# Designing a minibinder for a SET domain protein

The target is a SET domain-containing protein from Solirubrobacteraceae: MPEGLEIKEGPYGRGVFATRAFAAGEAVEHCPTLELPGDEVVGQLGDYVFGSNENEDDVILLLGYGMLYNHSSEANCEYVQEAPRVIMFQTLRAIEPGEELFIDYGEEWWSTRNRKPD

The starting design is a 94-residue minibinder: SSFILNLYFPNGKYGELEFDSEKDLKRYVIYILVFLLAVRQRDEEKRKKALAEVFSKNYGFSDEEVKGAKKIYEQFLGDPDKPLYLSYEERPSQ

Predicted structure:
Amino acid sequence: MPEGLEIKEGPYGRGVFATRAFAAGEAVEHCPTLELPGDEVVGQLGDYVFGSNENEDDVILLLGYGMLYNHSSEANCEYVQEAPRVIMFQTLRAIEPGEELFIDYGEEWWSTRNRKPD
Amino acid sequence: SSFILNLYFPNGKYGELEFDSEKDLKRYVIYILVFLLAVRQRDEEKRKKALAEVFSKNYGFSDEEVKGAKKIYEQFLGDPDKPLYLSYEERPSQ
């Protein structure tokens, strides 16, 4: 389990919050990932999966807290493919205790959503 | 080799589920996450609808998968605001 994080209700719904300070560029979580055919995802889970850049028919499940980070265009965190089955979340700036951690889904996330009609 | 789903419950309990294949692990993870999302719906009407869909045969989940997820939910203590933390690992054959 990642240290220094908690899940709680905030102004934008349930989100990931810091419980300690983080330095700029510090890793906050290393999320294991599972890649699988998108047609195997059912129900509301489809709203939380990431698209695969390598196979348009696949989606990526992020374990840990990876699917719980909320979006902001003024994000204070980013995610990167650290290893074939690991997506790492890291800070873009120093974070104080009590701050919510946001990611910018970026053009890739939006393009994947726009290219996969319901 | 075998694949282990690690479950960290909000009450501090820890559990493991073992699978013979990664496909079986992925299938089970999909079901657990769908089930947890349904339970975690804060709006009563949305929650009832989501749970009904999970228990319907439309998603194709087996009776064993449904039974397993209900057991996990009971150990989860039914708190929709506390996250169940999931990770997995592969254990090579000895």
């Amino acid at each position: 389990m990642p240290e220094g994080l908690e899940i709680k209700e905030g102004p934008y719904g349930r989100g990931v919050f810091a419980t300690r300070a983080f330095a700029a560029g510090e890793a906050v979580e290393h999320c294991p990932t599972l890649e699988l055919p998108g047609d195997e995802v059912v129900g509301q889970l489809g709203d939380y999966v990431f698209g695969s850049n390598e196979n348009e028919d696949d989606v990526i499940l992020l374990l840990g807290y990876g699917m719980l980070y909320n979006h902001s265009s003024e994000a204070n965190c980013e995610y990167v493919q650290e290893a074939p089955r690991v997506i790492m979340f890291q800070t873009l700036r120093a974070i104080e205790p009590g701050e919510e951690l946001f990611i910018d889904y970026g053009e890739e996330w939006w393009s994947t959503r726009n290219r996969k009609p319901d | 080799s075998s694949f282990i789903l690690n479950l960290y419950f909000p009450n501090g309990k820890y559990g493991e589920l073992e699978f013979d294949s990664e496909k079986d692990l992925k299938r089970y993870v999909i079901y657990i996450l769908v089930f947890l999302l349904a339970v975690r719906q804060r709006d009563e009407e949305k929650r009832k609808k989501a749970l009904a869909e999970v228990f319907s045969k439309n998603y194709g989940f087996s009776d064993e998968e449904v039974k397993g997820a209900k057991k996990i939910y009971e150990q989860f203590l039914g708190d929709p605001d506390k996250p169940l933390y999931l990770s997995y690992e592969e254990r090579p054959s000895q």

Nothing here is measured in an assay; a model predicts every structure and every effect on binding.

The target site combines strand residues P32 to L36, a loop and helix stretch from E40 to Y48, and a patch formed by M1, P2, I7 and the loop around Y65. Binder helix 1 runs across target L34, L36 and L45. Binder strand 3 makes a backbone hydrogen bond to target G64.

Each mutant is built on the current lead, initially the starting design, and compared with it. All swaps are in the binder.

## Helix 1 and its surroundings

What does V34M+L37Y do in helix 1?

Result: Predicted binding is weaker, and the starting design stays. Binder M34 keeps valine's contacts with target V42 and L45. Binder Y37 still meets target L45 and Y48 but loses Q44. The larger, more polar tyrosine may fit this mostly nonpolar patch poorly, though methionine could share the blame.

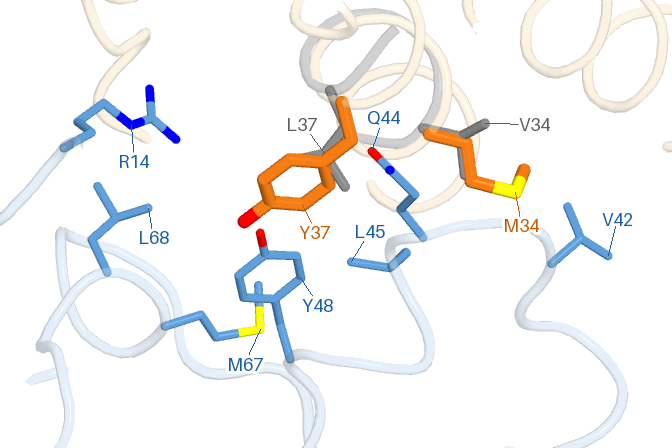
L37Y and V34M near target V42, Q44, L45 and Y48, with old side chains gray, new ones orange and target residues blue. Here and below, any dashes link polar atoms that lie close in one sampled model; the text follows the consensus of the predictions, so the two can differ.

How does L37S+Q41Y+Y59V+Y85F, spanning helix 1, loops and strand 3, fare?

Result: It is far inferior by the score and is dropped. The mutant cannot be placed reliably, so its contacts are unknown. In the current lead, binder L37 covers target L45 and Y48, binder Q41 hydrogen-bonds to target Q44, and binder Y59 touches target V42. Shrinking L37 and Y59 plausibly removes useful nonpolar surface.

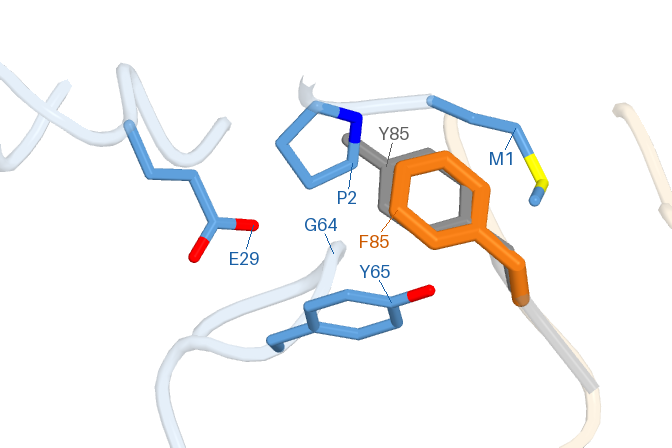
Y85F beside target M1, P2, E29, G64 and Y65.

What if I30R+L86R puts arginines in helix 1 and strand 3?

Result: The pair is expected to hurt badly and is not kept. No dependable pose emerges. Binder I30 ordinarily lies against target L36 and E40, while binder L86 pairs its backbone with target G64. Long, charged side chains may be hard to accommodate at such close quarters.

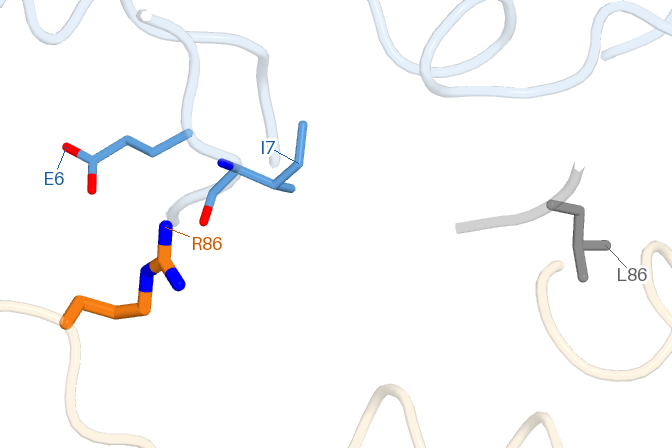
L86R overlaid on the earlier design's pose, near target E6 and I7.

What follows from E22D+K26P, early in helix 1?

Result: Predicted binding weakens, so the current lead stands. Binder D22 preserves the salt bridge to target R85. Binder P26 still touches target L34 but lacks lysine's hydrogen bond to the target E35 backbone. Proline also has no amide hydrogen to support a helix, making it the likelier cause.

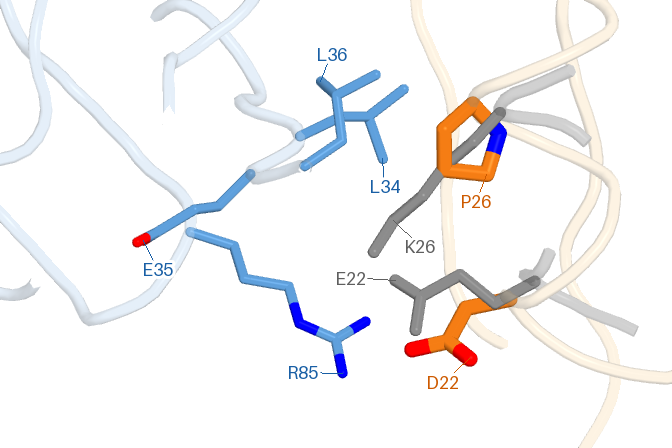
K26P and E22D with target L34, E35, L36 and R85.

## The binder's loops

Do the loop swaps F61I+P83S change anything?

Result: The mutant is about level by the score and is not adopted. Target V42 loses contact with binder positions 61 and 34. Binder S83 keeps target I7 but gives up Y65. These loop contacts appear to be dispensable.

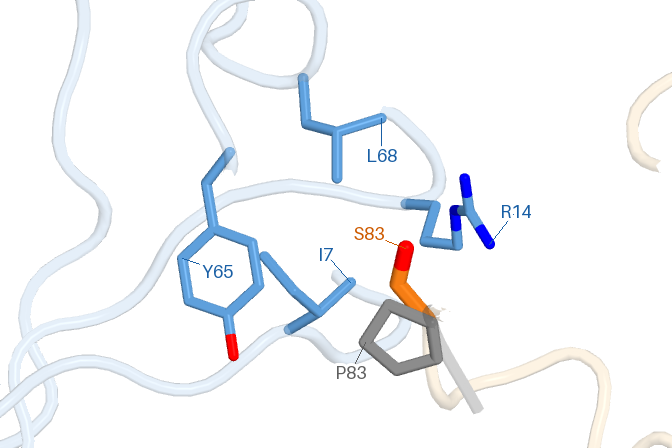
P83S near target I7, R14, Y65 and L68.

And what of Y59F+P83I in the same loops?

Result: Predicted binding hardly moves, and the current lead remains. Binder F59 meets target V42 just as tyrosine does, suggesting the hydroxyl adds little. Binder I83 adds target L68 to proline's partners, I7 and Y65. Extra nonpolar contact does not guarantee a gain.

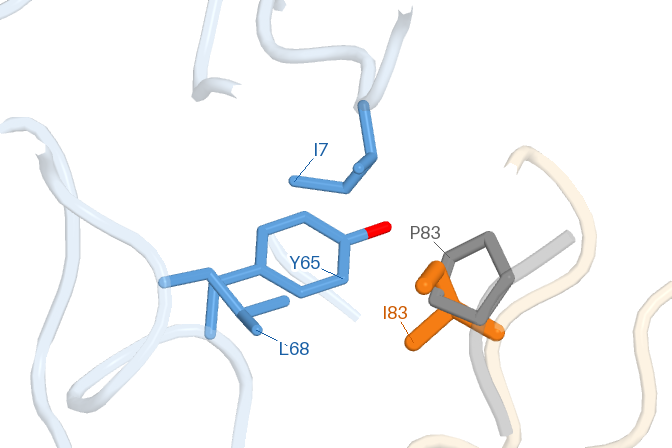
P83I against target I7, Y65 and L68.

What happens with Q41E+E89R, which alters charges in a loop and strand 3?

Result: Predicted binding is stronger, and this mutant becomes the current lead. Binder E41 loses glutamine's hydrogen bond to target Q44 and only grazes it. Binder position 89 has no lasting target contact before or after. A backbone hydrogen bond appears between binder D81 and target R14, but the swapped residues' own contacts do not explain the gain.

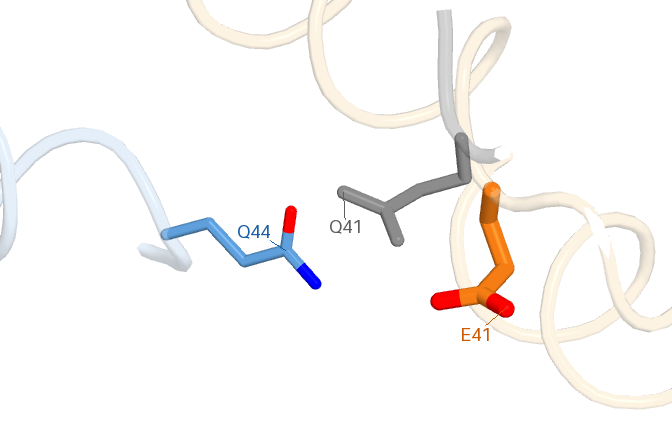
Q41E next to target Q44.

## Around the target's L34 strand

How does E22K+K26E+Y85F+Y88M, in helix 1 and strand 3, compare?

Result: It is expected to hurt greatly and is discarded. Its placement is uncertain, leaving only the old contacts as clues. Binder K22 would put a positive charge where glutamate pairs with target R85. Binder M88 lacks the ring that covers target P32, T33, L34 and L63. Either could contribute, as could the other swaps.

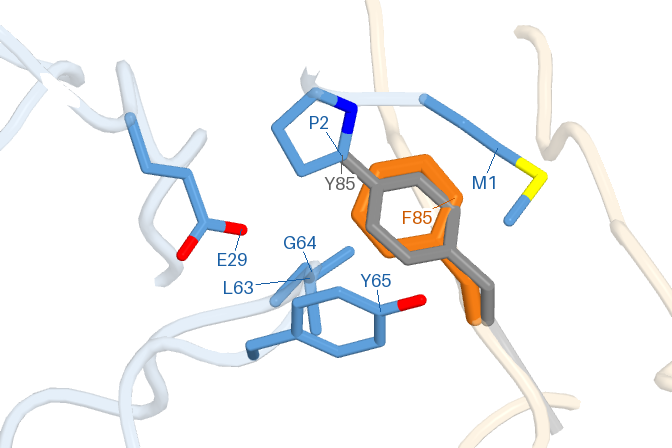
Y85F superimposed on the earlier design's pose, with target M1, P2, E29 and Y65.

What does E22D+K26R+D81E+Y88F do across helix 1, a loop and strand 3?

Result: Predicted binding is essentially unchanged, so the swaps are left behind. Binder D22 still pairs with target R85, and binder E81 behaves like aspartate. Binder R26 trades target L34 and E35 for L36 and a salt bridge to E40. Binder F88 loses the hydrogen bond to the target T33 backbone but keeps the ring's packing and reaches target R85. Preserving charge and aromatic character seems sufficient here.

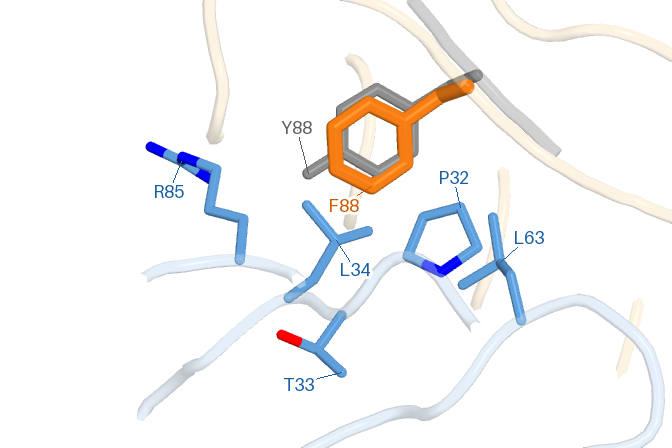
Y88F among target P32, T33, L34, L63 and R85.

## The face of helix 1

What comes of R27Y+I30L+Y31M+V34Q along helix 1?

Result: The mutant is superior by the score and takes over as the current lead. Binder Y27 rests on target E40, whereas arginine has no steady partner. Binder L30 keeps target L36 and exchanges L45 for E40. Binder Q34 retains target L45 and hydrogen-bonds to the target V42 backbone, which valine's side chain cannot do. Binder position 31 stays out of contact.

Elsewhere, binder K57 gains a salt bridge to target E40, and binder E53 replaces Y59 against target V42. Better engagement of this partly polar stretch may explain the gain, but no single swap can claim it.

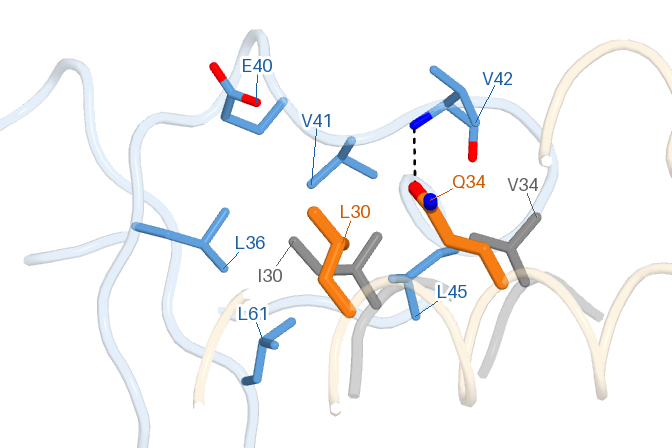
I30L and V34Q with target L36, E40, V42 and L45.

Does L37F+D81N, in helix 1 and a loop, make a difference?

Result: The pair is expected to be neutral and is not retained. Binder F37 keeps target Q44, L45 and Y48 and adds L68, so a ring can apparently fit. Binder N81 removes a negative charge near target E9 and touches target K8. Losing the salt bridge from binder K57 to target E40 may offset any benefit.

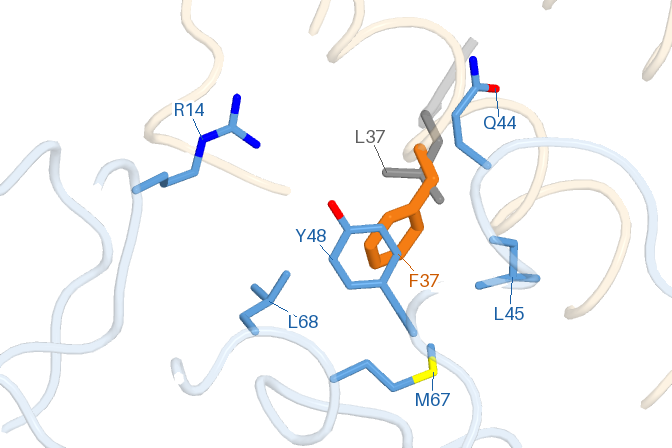
L37F beside target Q44, L45, Y48 and L68.

## The strands and adjoining loop

What is the effect of N6G+F9L+L77E+P83A, in strand 1 and loop positions?

Result: It is inferior by the score, and the current lead holds. Binder A83 keeps target I7 but loses Y65 and L68; the other swapped positions make no steady target contact. Hydrogen bonds from binder Y85 to target E29 and binder Y88 to target T33 also disappear. Since serine at 83 is tolerated in an earlier mutant, the other swaps may be unsettling the binder's fold.

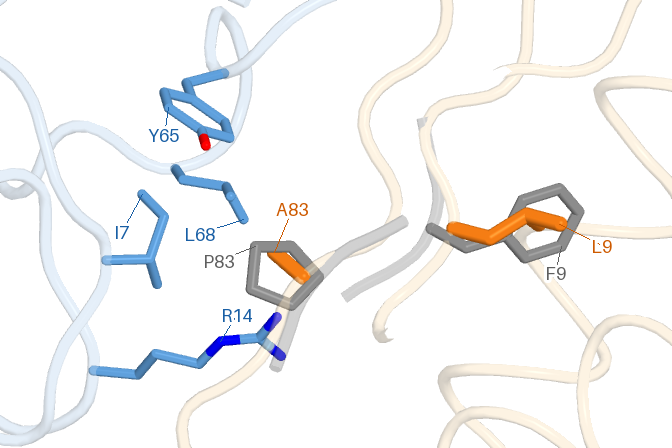
P83A and F9L, with target I7, R14, Y65 and L68.

Where does E22Q+P83W+L86R+S87F, mostly in and beside strand 3, leave the design?

Result: Predicted binding is much weaker, and the mutant is set aside. No trustworthy bound arrangement is found. Binder Q22 lacks the charge that pairs with target R85. The bulkier residues at 83, 86 and 87 might crowd target Y65, L63 and P32, respectively. L86R again accompanies a large loss, though never on its own.

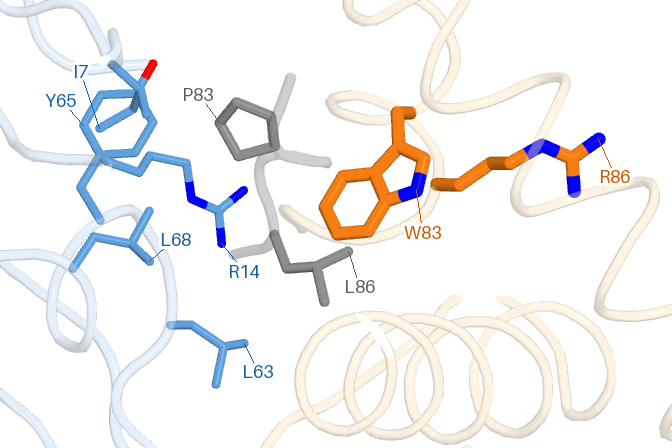
P83W and L86R laid over the earlier design's pose, near target I7, L63, Y65 and L68.

## Around the target's V42 loop

How does K26A+Y27W+L30Y+E41K, in helix 1 and the following loop, perform?

Result: It is far inferior by the score and goes no further. Binder A26 keeps target L34 but loses L36 and E35, and binder W27 scarcely reaches target E40. The salt bridge from binder K57 also goes. Binder Y30 hydrogen-bonds to the target V42 backbone, and binder K41 to target Q44, but these additions apparently cannot repay the losses around target E40.

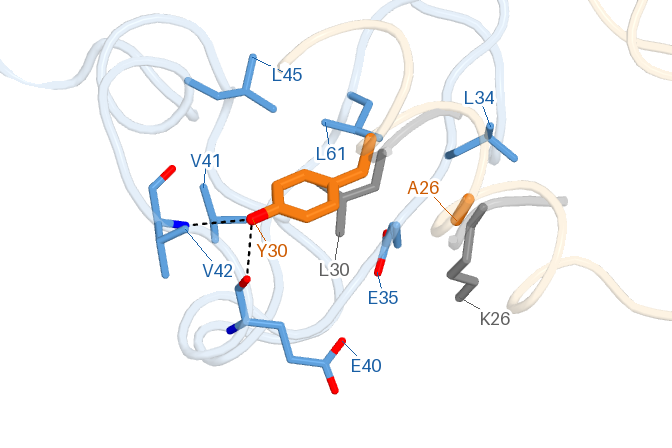
L30Y and K26A with target L34, E35, E40, V41, V42 and L45.

What about L30F+L33N in the middle of helix 1?

Result: These swaps are expected to hurt severely and are rejected. The binder's position can no longer be predicted with confidence. In the current lead, binder L30 sits on target L36 and E40, and binder L33 on target L45. A ring may be too large at 30, while asparagine at 33 would set a polar amide against a nonpolar side chain.

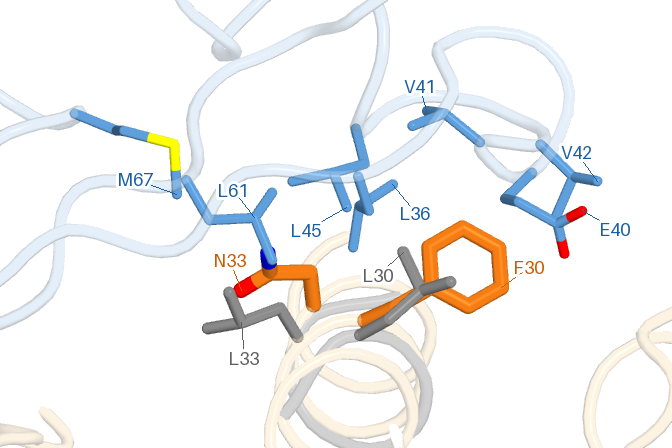
L30F and L33N mapped onto the earlier design's pose, near target L36, E40, L45 and L61.

What does E53K+S87V bring to helix 2 and strand 3?

Result: Predicted binding stays about the same, and the current lead is kept. Binder position 53 still touches target V42, and binder position 87 still touches target P32. Both partners are nonpolar, so these contacts probably depend more on side-chain carbons than on a charge or hydroxyl.

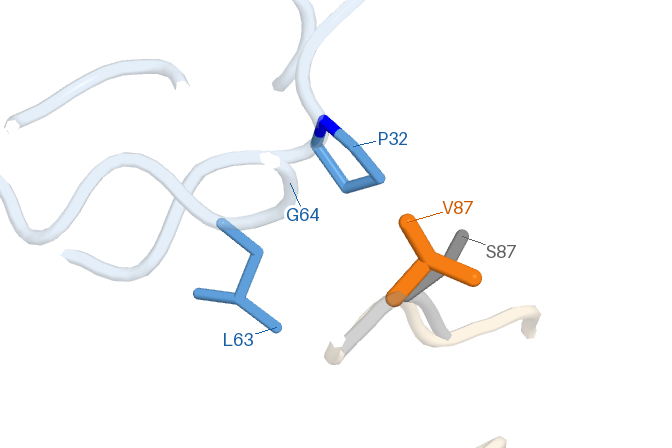
S87V near target P32, L63 and G64.

## The whole interface

The best design carries Q41E+E89R and R27Y+I30L+Y31M+V34Q. Its predicted binding is far stronger than the starting design's, and its interface is modelled with confidence.

Its sequence is: SSFILNLYFPNGKYGELEFDSEKDLKYYVLMILQFLLAVRERDEEKRKKALAEVFSKNYGFSDEEVKGAKKIYEQFLGDPDKPLYLSYRERPSQ

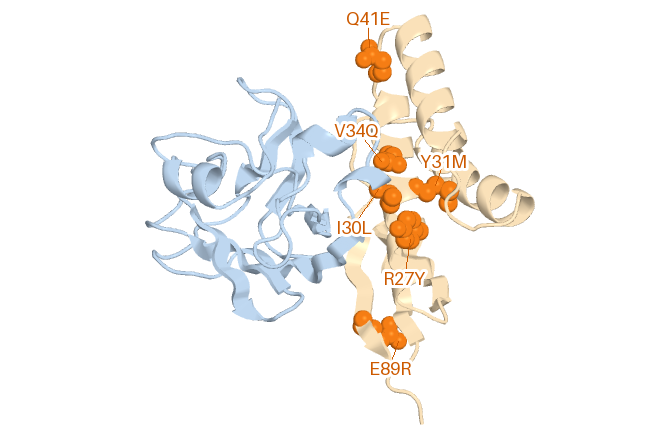
The final complex, with the target pale blue, the binder pale orange and side chains that differ from the start as orange spheres.

## What this target wants

The predictions favor a largely aliphatic helix face, with binder L25, V29, L30, L33 and L37 covering target L34, L36, L45 and Y48. Phenylalanine appears acceptable at 37. Around that face they favor polar partners: an acid at binder 22 for target R85, lysine or arginine at binder 26, and the combination in which binder Y27 and K57 engage target E40 while binder Q34 reaches the target V42 backbone. Binder E41 and R89 are favored together, for unclear reasons.

On strand 3, the favored arrangement has binder Y85 over target M1, P2 and Y65, binder L86 paired with target G64, and an aromatic ring at binder 88 over target P32 to L34. Binder positions 53, 59, 61, 83 and 87 accept some variation.

Because the swaps come in groups, the warnings are inferences. The predictions disfavor proline at binder 26, arginine or rings at 30, small polar residues at 33 or 37, arginine at 86, and removing or reversing the charges at 22 and 26.